Reading a nanobody interface with a Rhizobiaceae OmpA family protein

The surface this nanobody covers is mostly helical, bordered by loops and a short piece of strand, with small side chains lying among larger polar and charged ones. It belongs to an OmpA family protein from Rhizobiaceae. All structures and binding outcomes here are computer predictions, with nothing measured at the bench.

Target sequence: MASLHLTNYSAGVYQLSSSQRTAIEHFVHTFEDTGLTFVVNGFSSSTADHERNLALSTARAAAVSELLVRLGVANDKIEQRSFGERLFSGNAGDGQITQSVLIHAE

Starting nanobody: DVQLVESGGGLVQPGGSLRLSCAASESISDDDFMAWYRQGPGEQRELVAVIGSGGFEYYADSVKGRFTISRDNAKNMVYLLMSNLRPEDTAVYYCNRLLGGPWGQGTQVTVSS

Structure prediction before any mutation:
Amino acid sequence: MASLHLTNYSAGVYQLSSSQRTAIEHFVHTFEDTGLTFVVNGFSSSTADHERNLALSTARAAAVSELLVRLGVANDKIEQRSFGERLFSGNAGDGQITQSVLIHAE
Amino acid sequence: DVQLVESGGGLVQPGGSLRLSCAASESISDDDFMAWYRQGPGEQRELVAVIGSGGFEYYADSVKGRFTISRDNAKNMVYLLMSNLRPEDTAVYYCNRLLGGPWGQGTQVTVSS
Repeated sequence: MASLHLTNYSAGVYQLSSSQRTAIEHFVHTFEDTGLTFVVNGFSSSTADHERNLALSTARAAAVSELLVRLGVANDKIEQRSFGERLFSGNAGDGQITQSVLIHAE
Repeated sequence: DVQLVESGGGLVQPGGSLRLSCAASESISDDDFMAWYRQGPGEQRELVAVIGSGGFEYYADSVKGRFTISRDNAKNMVYLLMSNLRPEDTAVYYCNRLLGGPWGQGTQVTVSS
């Protein structure tokens, strides 16, 4: 299992930066012929109500997953999860990065 | 803002199928993710499916393999084809952009014998 953790999202932003896109492209190229599943986990901070925080984390995961599809990853090799604020902002200690996407190849 | 109107709900027996439609008042941007949500009696609204413009599709575990989301940008339409319906699929179904504005009226789906 390998992981890529995308950070440096501004609050409310789900669109990928050029550096985030480049990191994803390299990650996919490394694993594109392995038959592994890409698990895309989206996160947000607790700055809005739960429904909006969940929607933001979902949009972040969706933006990454859409790029995976454009790079040739089949939909059935992508598993998307979205957590809103709950795993990092509600239960995490100091210093946890909440505005992020975590990708596993497994 | 794009106005979104849901239709196609109804009463159906377990194992049945329905196709929900979502009509947009104007073109849906290629950058927008479109989604179906549902809200059962006494429950919080939950995400059911998402579709991107580039072929990405997402489904909640509870509906994976039974529901299919699709979009027709030329007609400003988003669809949800629901198969093998179960009583627990009973809900008001809503269409929206993934980070969209106000919710519409929705369309009621009732799965009962």

Residues are numbered sequentially along each chain, without an antibody numbering scheme. Every mutation is in the binder. Each mutant is made from and compared with the working design, the best so far, which is initially the starting nanobody.

Q: In CDR1, F33 packs against target Y14, A62, A63 and E66. In CDR2, the G55 backbone hydrogen-bonds to target N75. What do F33M and G55I do together?

A: Predicted affinity falls sharply, and no reliable bound arrangement emerges. Losing the flat ring or crowding the loop with isoleucine could each be responsible.

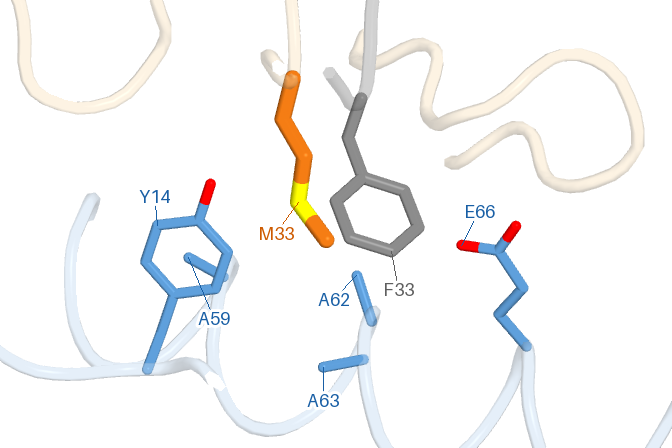
F33M beside target Y14, A62, A63 and E66, with the old side chain gray, the new one orange and target residues blue. Only one of the repeated predictions is pictured each time, with dashes for its possible hydrogen bonds; the text follows the consensus of the predictions, so the two can differ.

Q: The backbone of CDR2 residue G54 hydrogen-bonds to target E66. How does G54P fare?

A: It scores below the working design. Proline makes no lasting contact, binder F56 loses its backbone bond to target E66, and binder S53 switches from target R70 to E66. Proline has no amide hydrogen and restricts the backbone, which probably disturbs the loop.

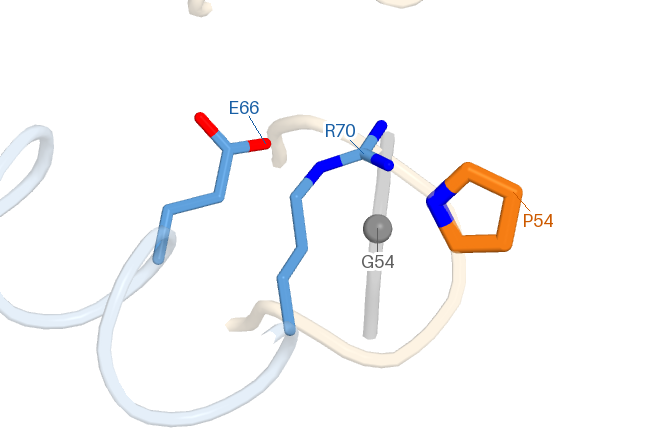
G54P with target E66 and R70.

Q: Y58 in CDR2 rests against target Q80, and L98 in CDR3 against target T58 and A59. What follows from Y58E with L98F?

A: Predicted affinity is far lower, and the placement of the binder becomes uncertain. One mutation trades a ring for a charge and the other adds bulk against the helix, so either may be costly.

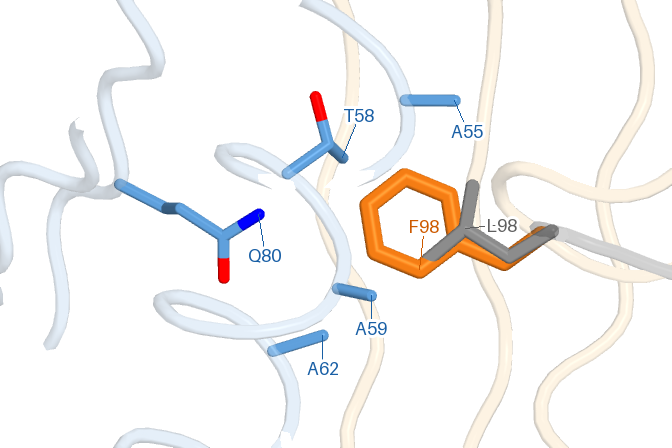
L98F, overlaid on the earlier pose, with target T58, A59 and A62.

Q: F33 covers target Y14, A62, A63 and E66. F56 in CDR2 lies against target A62, S65, E66, V69 and Q80, with a backbone bond to E66. What about F33R with F56T?

A: The mutant scores far below the working design, with no dependable pose. Removing both rings likely strips away much of the nonpolar packing.

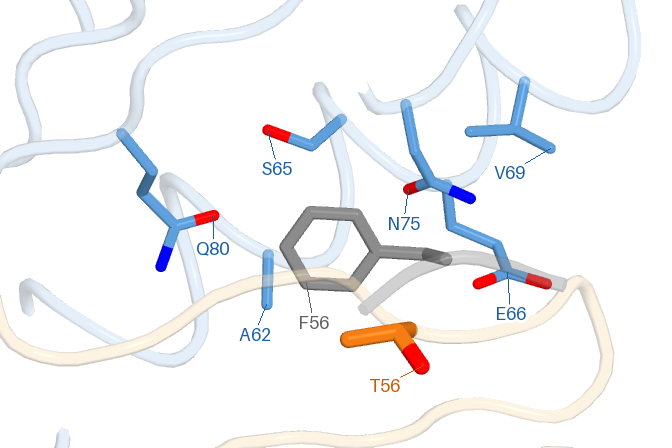
F56T, overlaid on the earlier pose, with target A62, S65, E66, V69 and Q80.

Q: F33 and G54 both touch target E66, by packing and by a backbone bond respectively. What happens with F33D and G54D?

A: Predicted affinity drops steeply, and no convincing complex forms. Placing carboxylates near a target glutamate plausibly causes repulsion, on top of the loss of the ring.

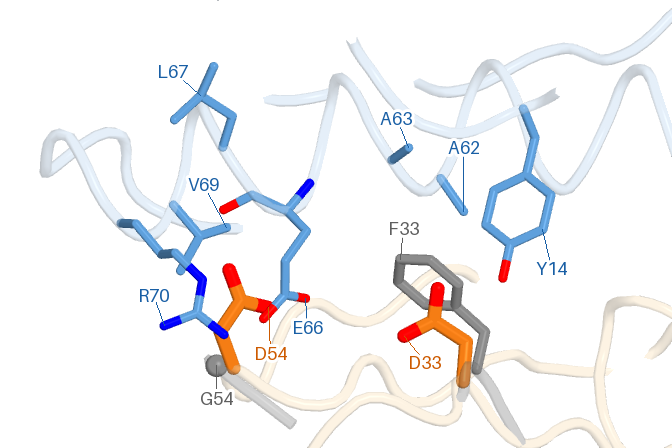
F33D and G54D, overlaid on the earlier pose, with target Y14, A62, A63, E66 and R70.

Q: At those same positions flanking target E66, what is the effect of F33I with G54K?

A: Predicted affinity is again much lower, and the binding mode is unresolved. Lysine could in principle pair with target E66, but any such benefit seems outweighed by its size or by the altered shape at position 33.

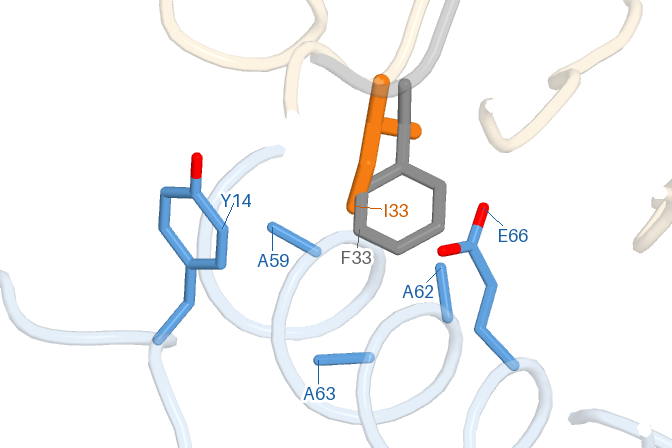
F33I with target Y14, A62, A63 and E66.

Q: G54 bonds to target E66, while L98 sits on target T58 and A59. Where does G54S with L98I land?

A: It scores about level with the working design, which stays. S54 keeps the backbone bond and adds a side-chain bond and packing with target E66, while binder S53 loses target R70. I98 covers the same residues as leucine. These modest substitutions appear tolerated, though opposing effects could cancel.

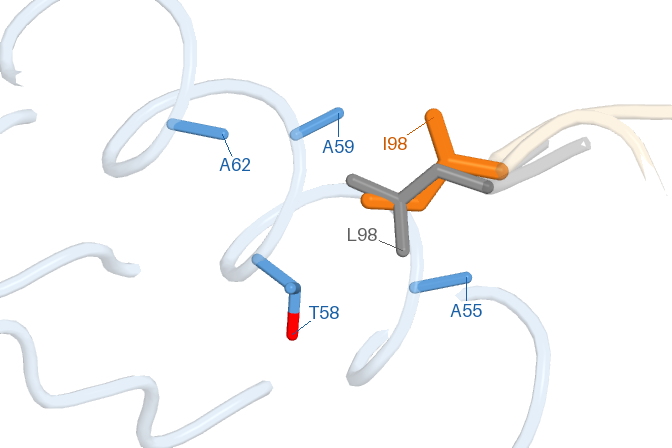
L98I with target A55, T58, A59 and A62.

Q: E57 in CDR2 hydrogen-bonds through its backbone to target N75. What does E57T do?

A: Predicted affinity rises, and this mutant becomes the working design. T57 keeps the bond and binder F56 loses contact with target Q80, so the contacts do not explain the gain. A shorter, uncharged, branched side chain may steady the backbone.

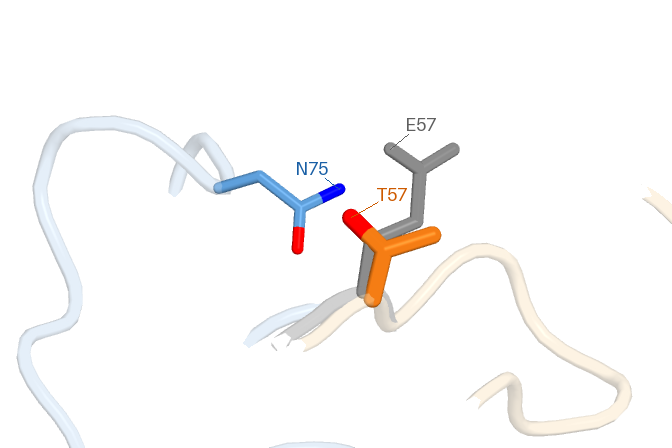
E57T with target N75.

Q: F56 now packs against target A62, S65, E66 and V69, and Y58 against target Q80. How do F56Y and Y58K compare?

A: Predicted affinity is essentially unchanged, so neither is kept. Y56 gives up target V69 but hydrogen-bonds to target Q80 and, through its backbone, to E66. K58 still touches target Q80, and binder L99 reaches target R52. The new bonds may offset lost packing.

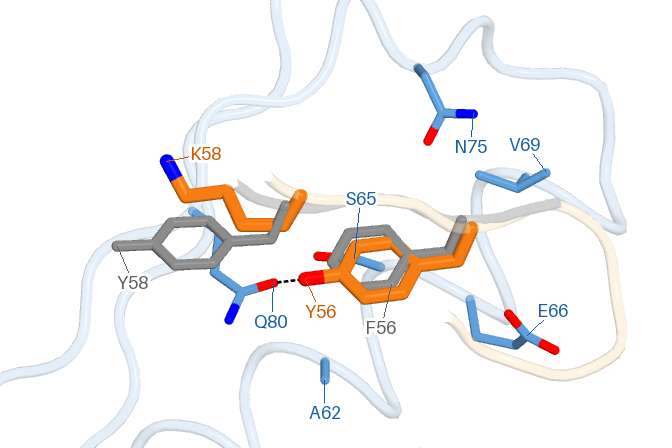
F56Y and Y58K with target A62, S65, E66, V69 and Q80.

Q: With the same starting contacts, F56 on the target helix and Y58 on target Q80, what comes of F56Y with Y58F?

A: This mutant scores above the working design, and both mutations carry forward. Y56 again trades target V69 for a hydrogen bond to Q80, against which F58 packs. The previous mutant differs only at position 58, so phenylalanine outperforms lysine there, perhaps by offering a flat nonpolar face. The share due to F56Y is unknown.

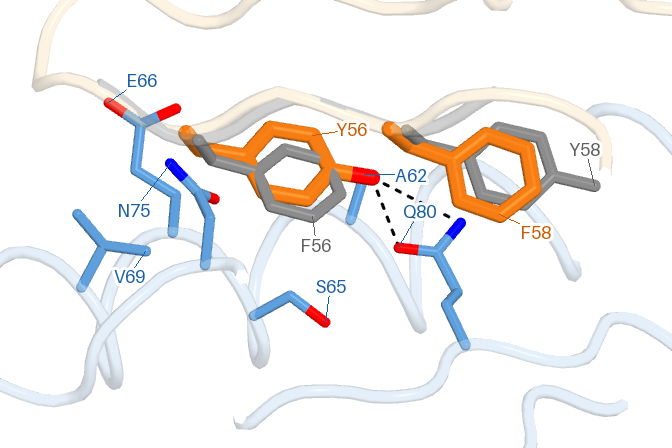
F56Y and Y58F with target A62, S65, E66, V69 and Q80.

Q: F33 spans target Y14, A62, A63 and E66, and F58 meets target Q80. What if both become leucine, in F33L with F58L?

A: Predicted affinity falls a long way. L33 touches only target A62, while L58 retains target Q80. Binder Y56 gains target V69 and a backbone bond to E66. The shrunken coverage at position 33 is the likelier cause, though it is not isolated.

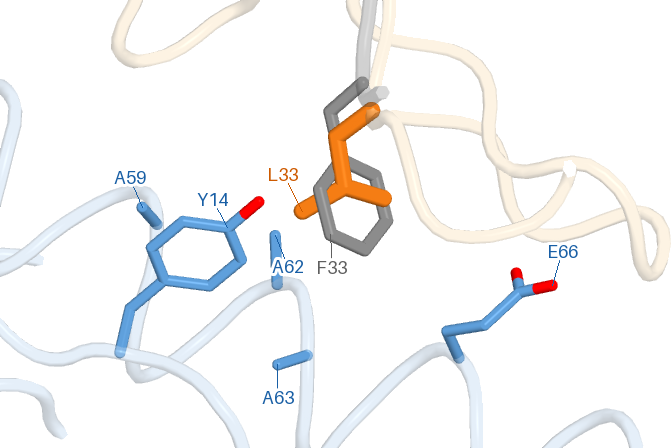
F33L with target Y14, A62, A63 and E66.

Q: G52 in CDR2 only grazes target E66, and the T57 backbone bonds to target N75. What results from G52A with T57S?

A: The mutant scores about the same and is set aside. A52 still only brushes target E66, and S57 has no stable contact. Binder D32 gains packing and a hydrogen bond with target Y14, F33 exchanges target E66 for A59, and S53 loses its backbone bond to target E66 and its bond to R70. Gains in CDR1 may balance losses in CDR2.

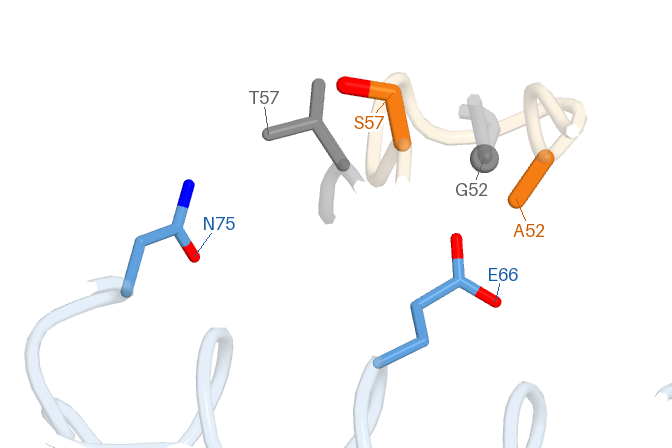
T57S and G52A with target E66 and N75.

Q: G54 still makes its backbone bond to target E66. What does G54D do alone?

A: Predicted affinity is far lower. D54 keeps that bond and forms a salt bridge with target R70, but presses its charge close to target E66. Binder S53 loses target R70, and T57 loses target N75. Repulsion and the lost bonds probably outweigh the salt bridge.

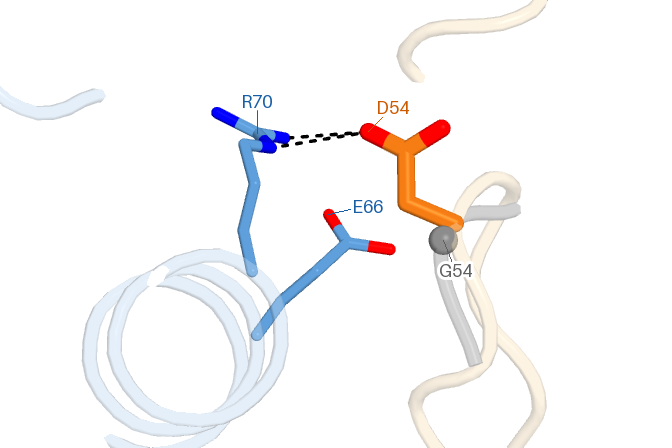
G54D with target E66 and R70.

Q: F58 lies against target Q80. How does F58I perform?

A: It scores below the working design. I58 touches target A62 as well as Q80, and binder L47, Y56 and L98 pick up packing. However, binder S53 loses its backbone bond to target E66 and its bond to R70, and G55 loses target N75. The branched side chain may shift CDR2 out of its hydrogen-bonding position.

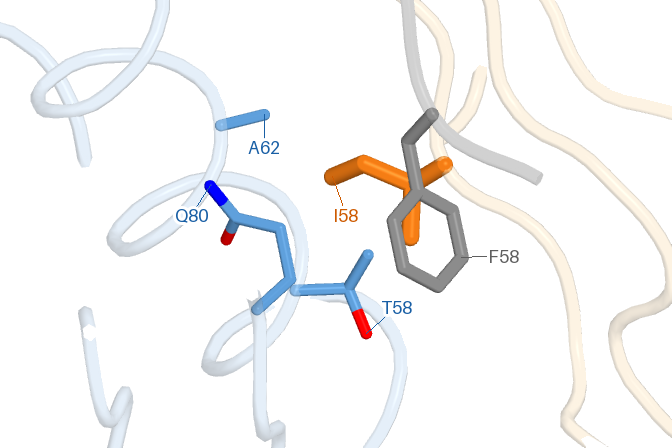
F58I with target T58, A62 and Q80.

Q: D30 in CDR1 has no consistent target contact, and the G55 backbone bonds to target N75. What do D30E and G55D bring?

A: Predicted affinity is higher, and both join the working design. E30 remains out of steady contact, and D55 keeps the bond to target N75. Binder Y56 regains target V69, while G54 loses its backbone bond to target E66. A small loop adjustment is possible, but the contacts give no clear explanation, and neither mutation can take sole credit.

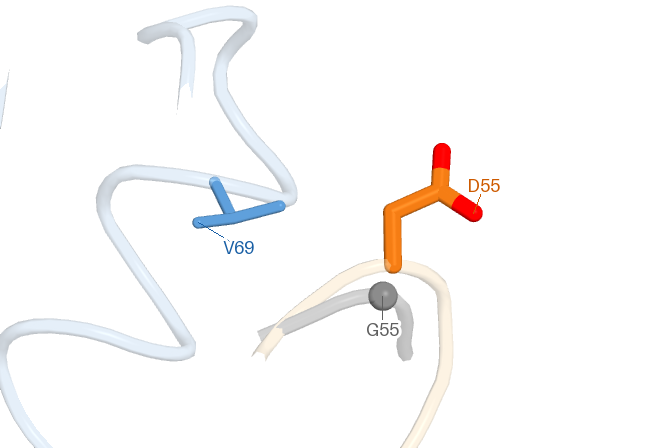
G55D with target V69.

Q: F33 packs against target Y14, A62, A63 and E66, and L98 against target T58 and A59. What happens when they swap side chains, in F33L with L98F?

A: Predicted affinity falls heavily. L33 retains only target E66, while F98 extends to target A62. Binder D31 gains a salt bridge to target R70, but framework R45 loses its own to target E51. A ring at position 98 apparently cannot replace the one at 33.

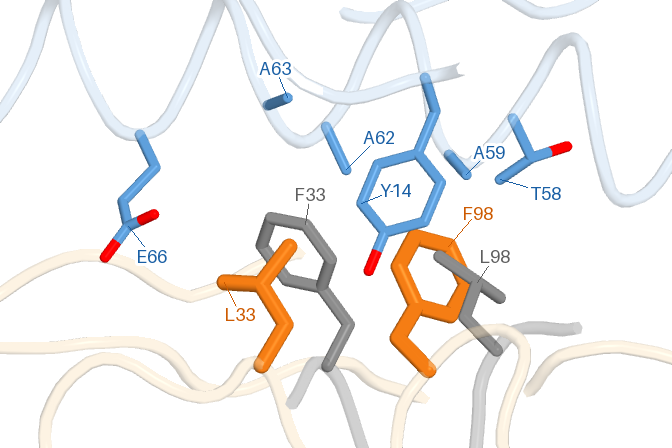
F33L and L98F with target Y14, T58, A59, A62, A63 and E66.

Q: With F33 covering that same patch from target Y14 to E66, what does F33V alone do?

A: It scores far below the working design, and no trustworthy pose is found. This single mutation shows that position 33 matters in itself. Valine is probably too short to cover the patch.

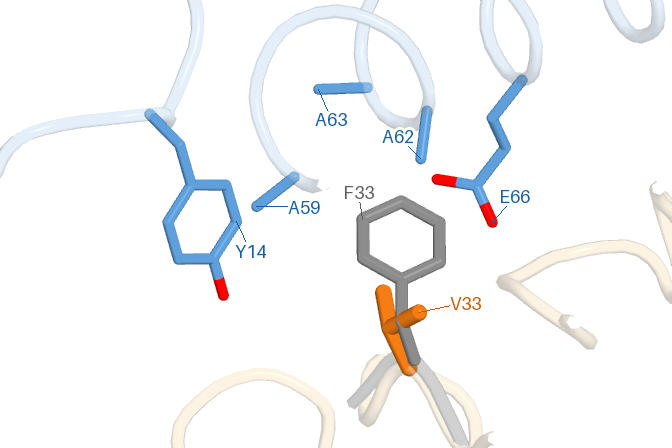
F33V, overlaid on the earlier pose, with target Y14, A62, A63 and E66.

Q: F33 sits over target A62 and A63, between Y14 and E66, while F58 contacts target Q80. What is the result of F33M with F58N?

A: Predicted affinity is much lower, with no settled binding mode. Flexible methionine and polar asparagine likely make poor substitutes for flat rings, although their effects cannot be separated.

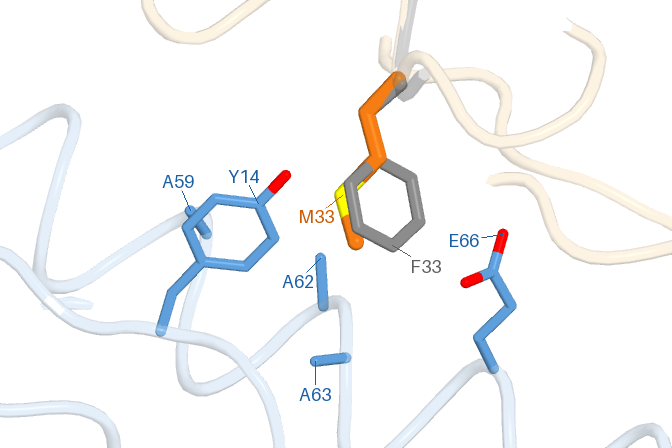
F33M with target Y14, A62, A63 and E66.

The best design overall carries D30E, G55D, F56Y, E57T and Y58F. Its predicted affinity is far higher than the starting nanobody's, and its interface is modelled with confidence.

Final nanobody: DVQLVESGGGLVQPGGSLRLSCAASESISEDDFMAWYRQGPGEQRELVAVIGSGDYTFYADSVKGRFTISRDNAKNMVYLLMSNLRPEDTAVYYCNRLLGGPWGQGTQVTVSS

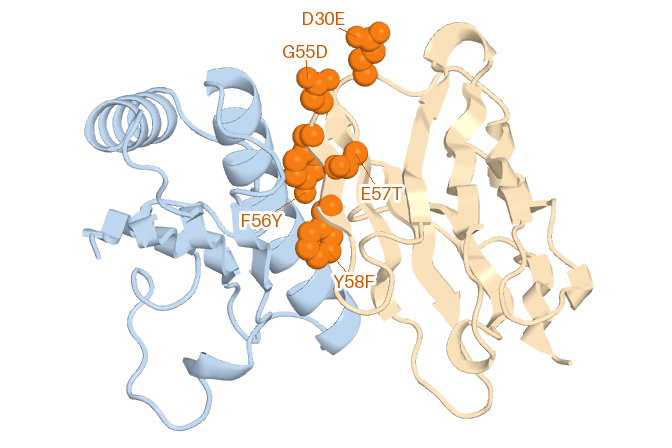
The whole final complex, with the target pale blue, the binder pale orange and side chains that differ from the start as orange spheres.

The predictions favor aromatic cover for this target's alanine-rich helix and its edge. Binder F33 lies over target Y14, A62, A63 and E66, and every mutant replacing it scores far lower. Tyrosine at 56 packs along the helix and bonds to target Q80, while phenylalanine at 58 does better against Q80 than isoleucine or lysine. In CDR3, aliphatic residues suit the helix: leucine or possibly isoleucine at 98 on target T58 and A59, and L99, never varied, on target Y14, A55, L56 and A59.

Polar contacts surround this core. Binder S53 bonds to target E66 and R70, the D55 and T57 backbones to target N75, and the G100 backbone to target R52, while R45 pairs with target E51. The predictions favor threonine over glutamate at 57, and glycine or perhaps serine at 54. They argue against proline or aspartate at 54, against giving up the ring at 33, and against gaining packing at the expense of the CDR2 hydrogen bonds.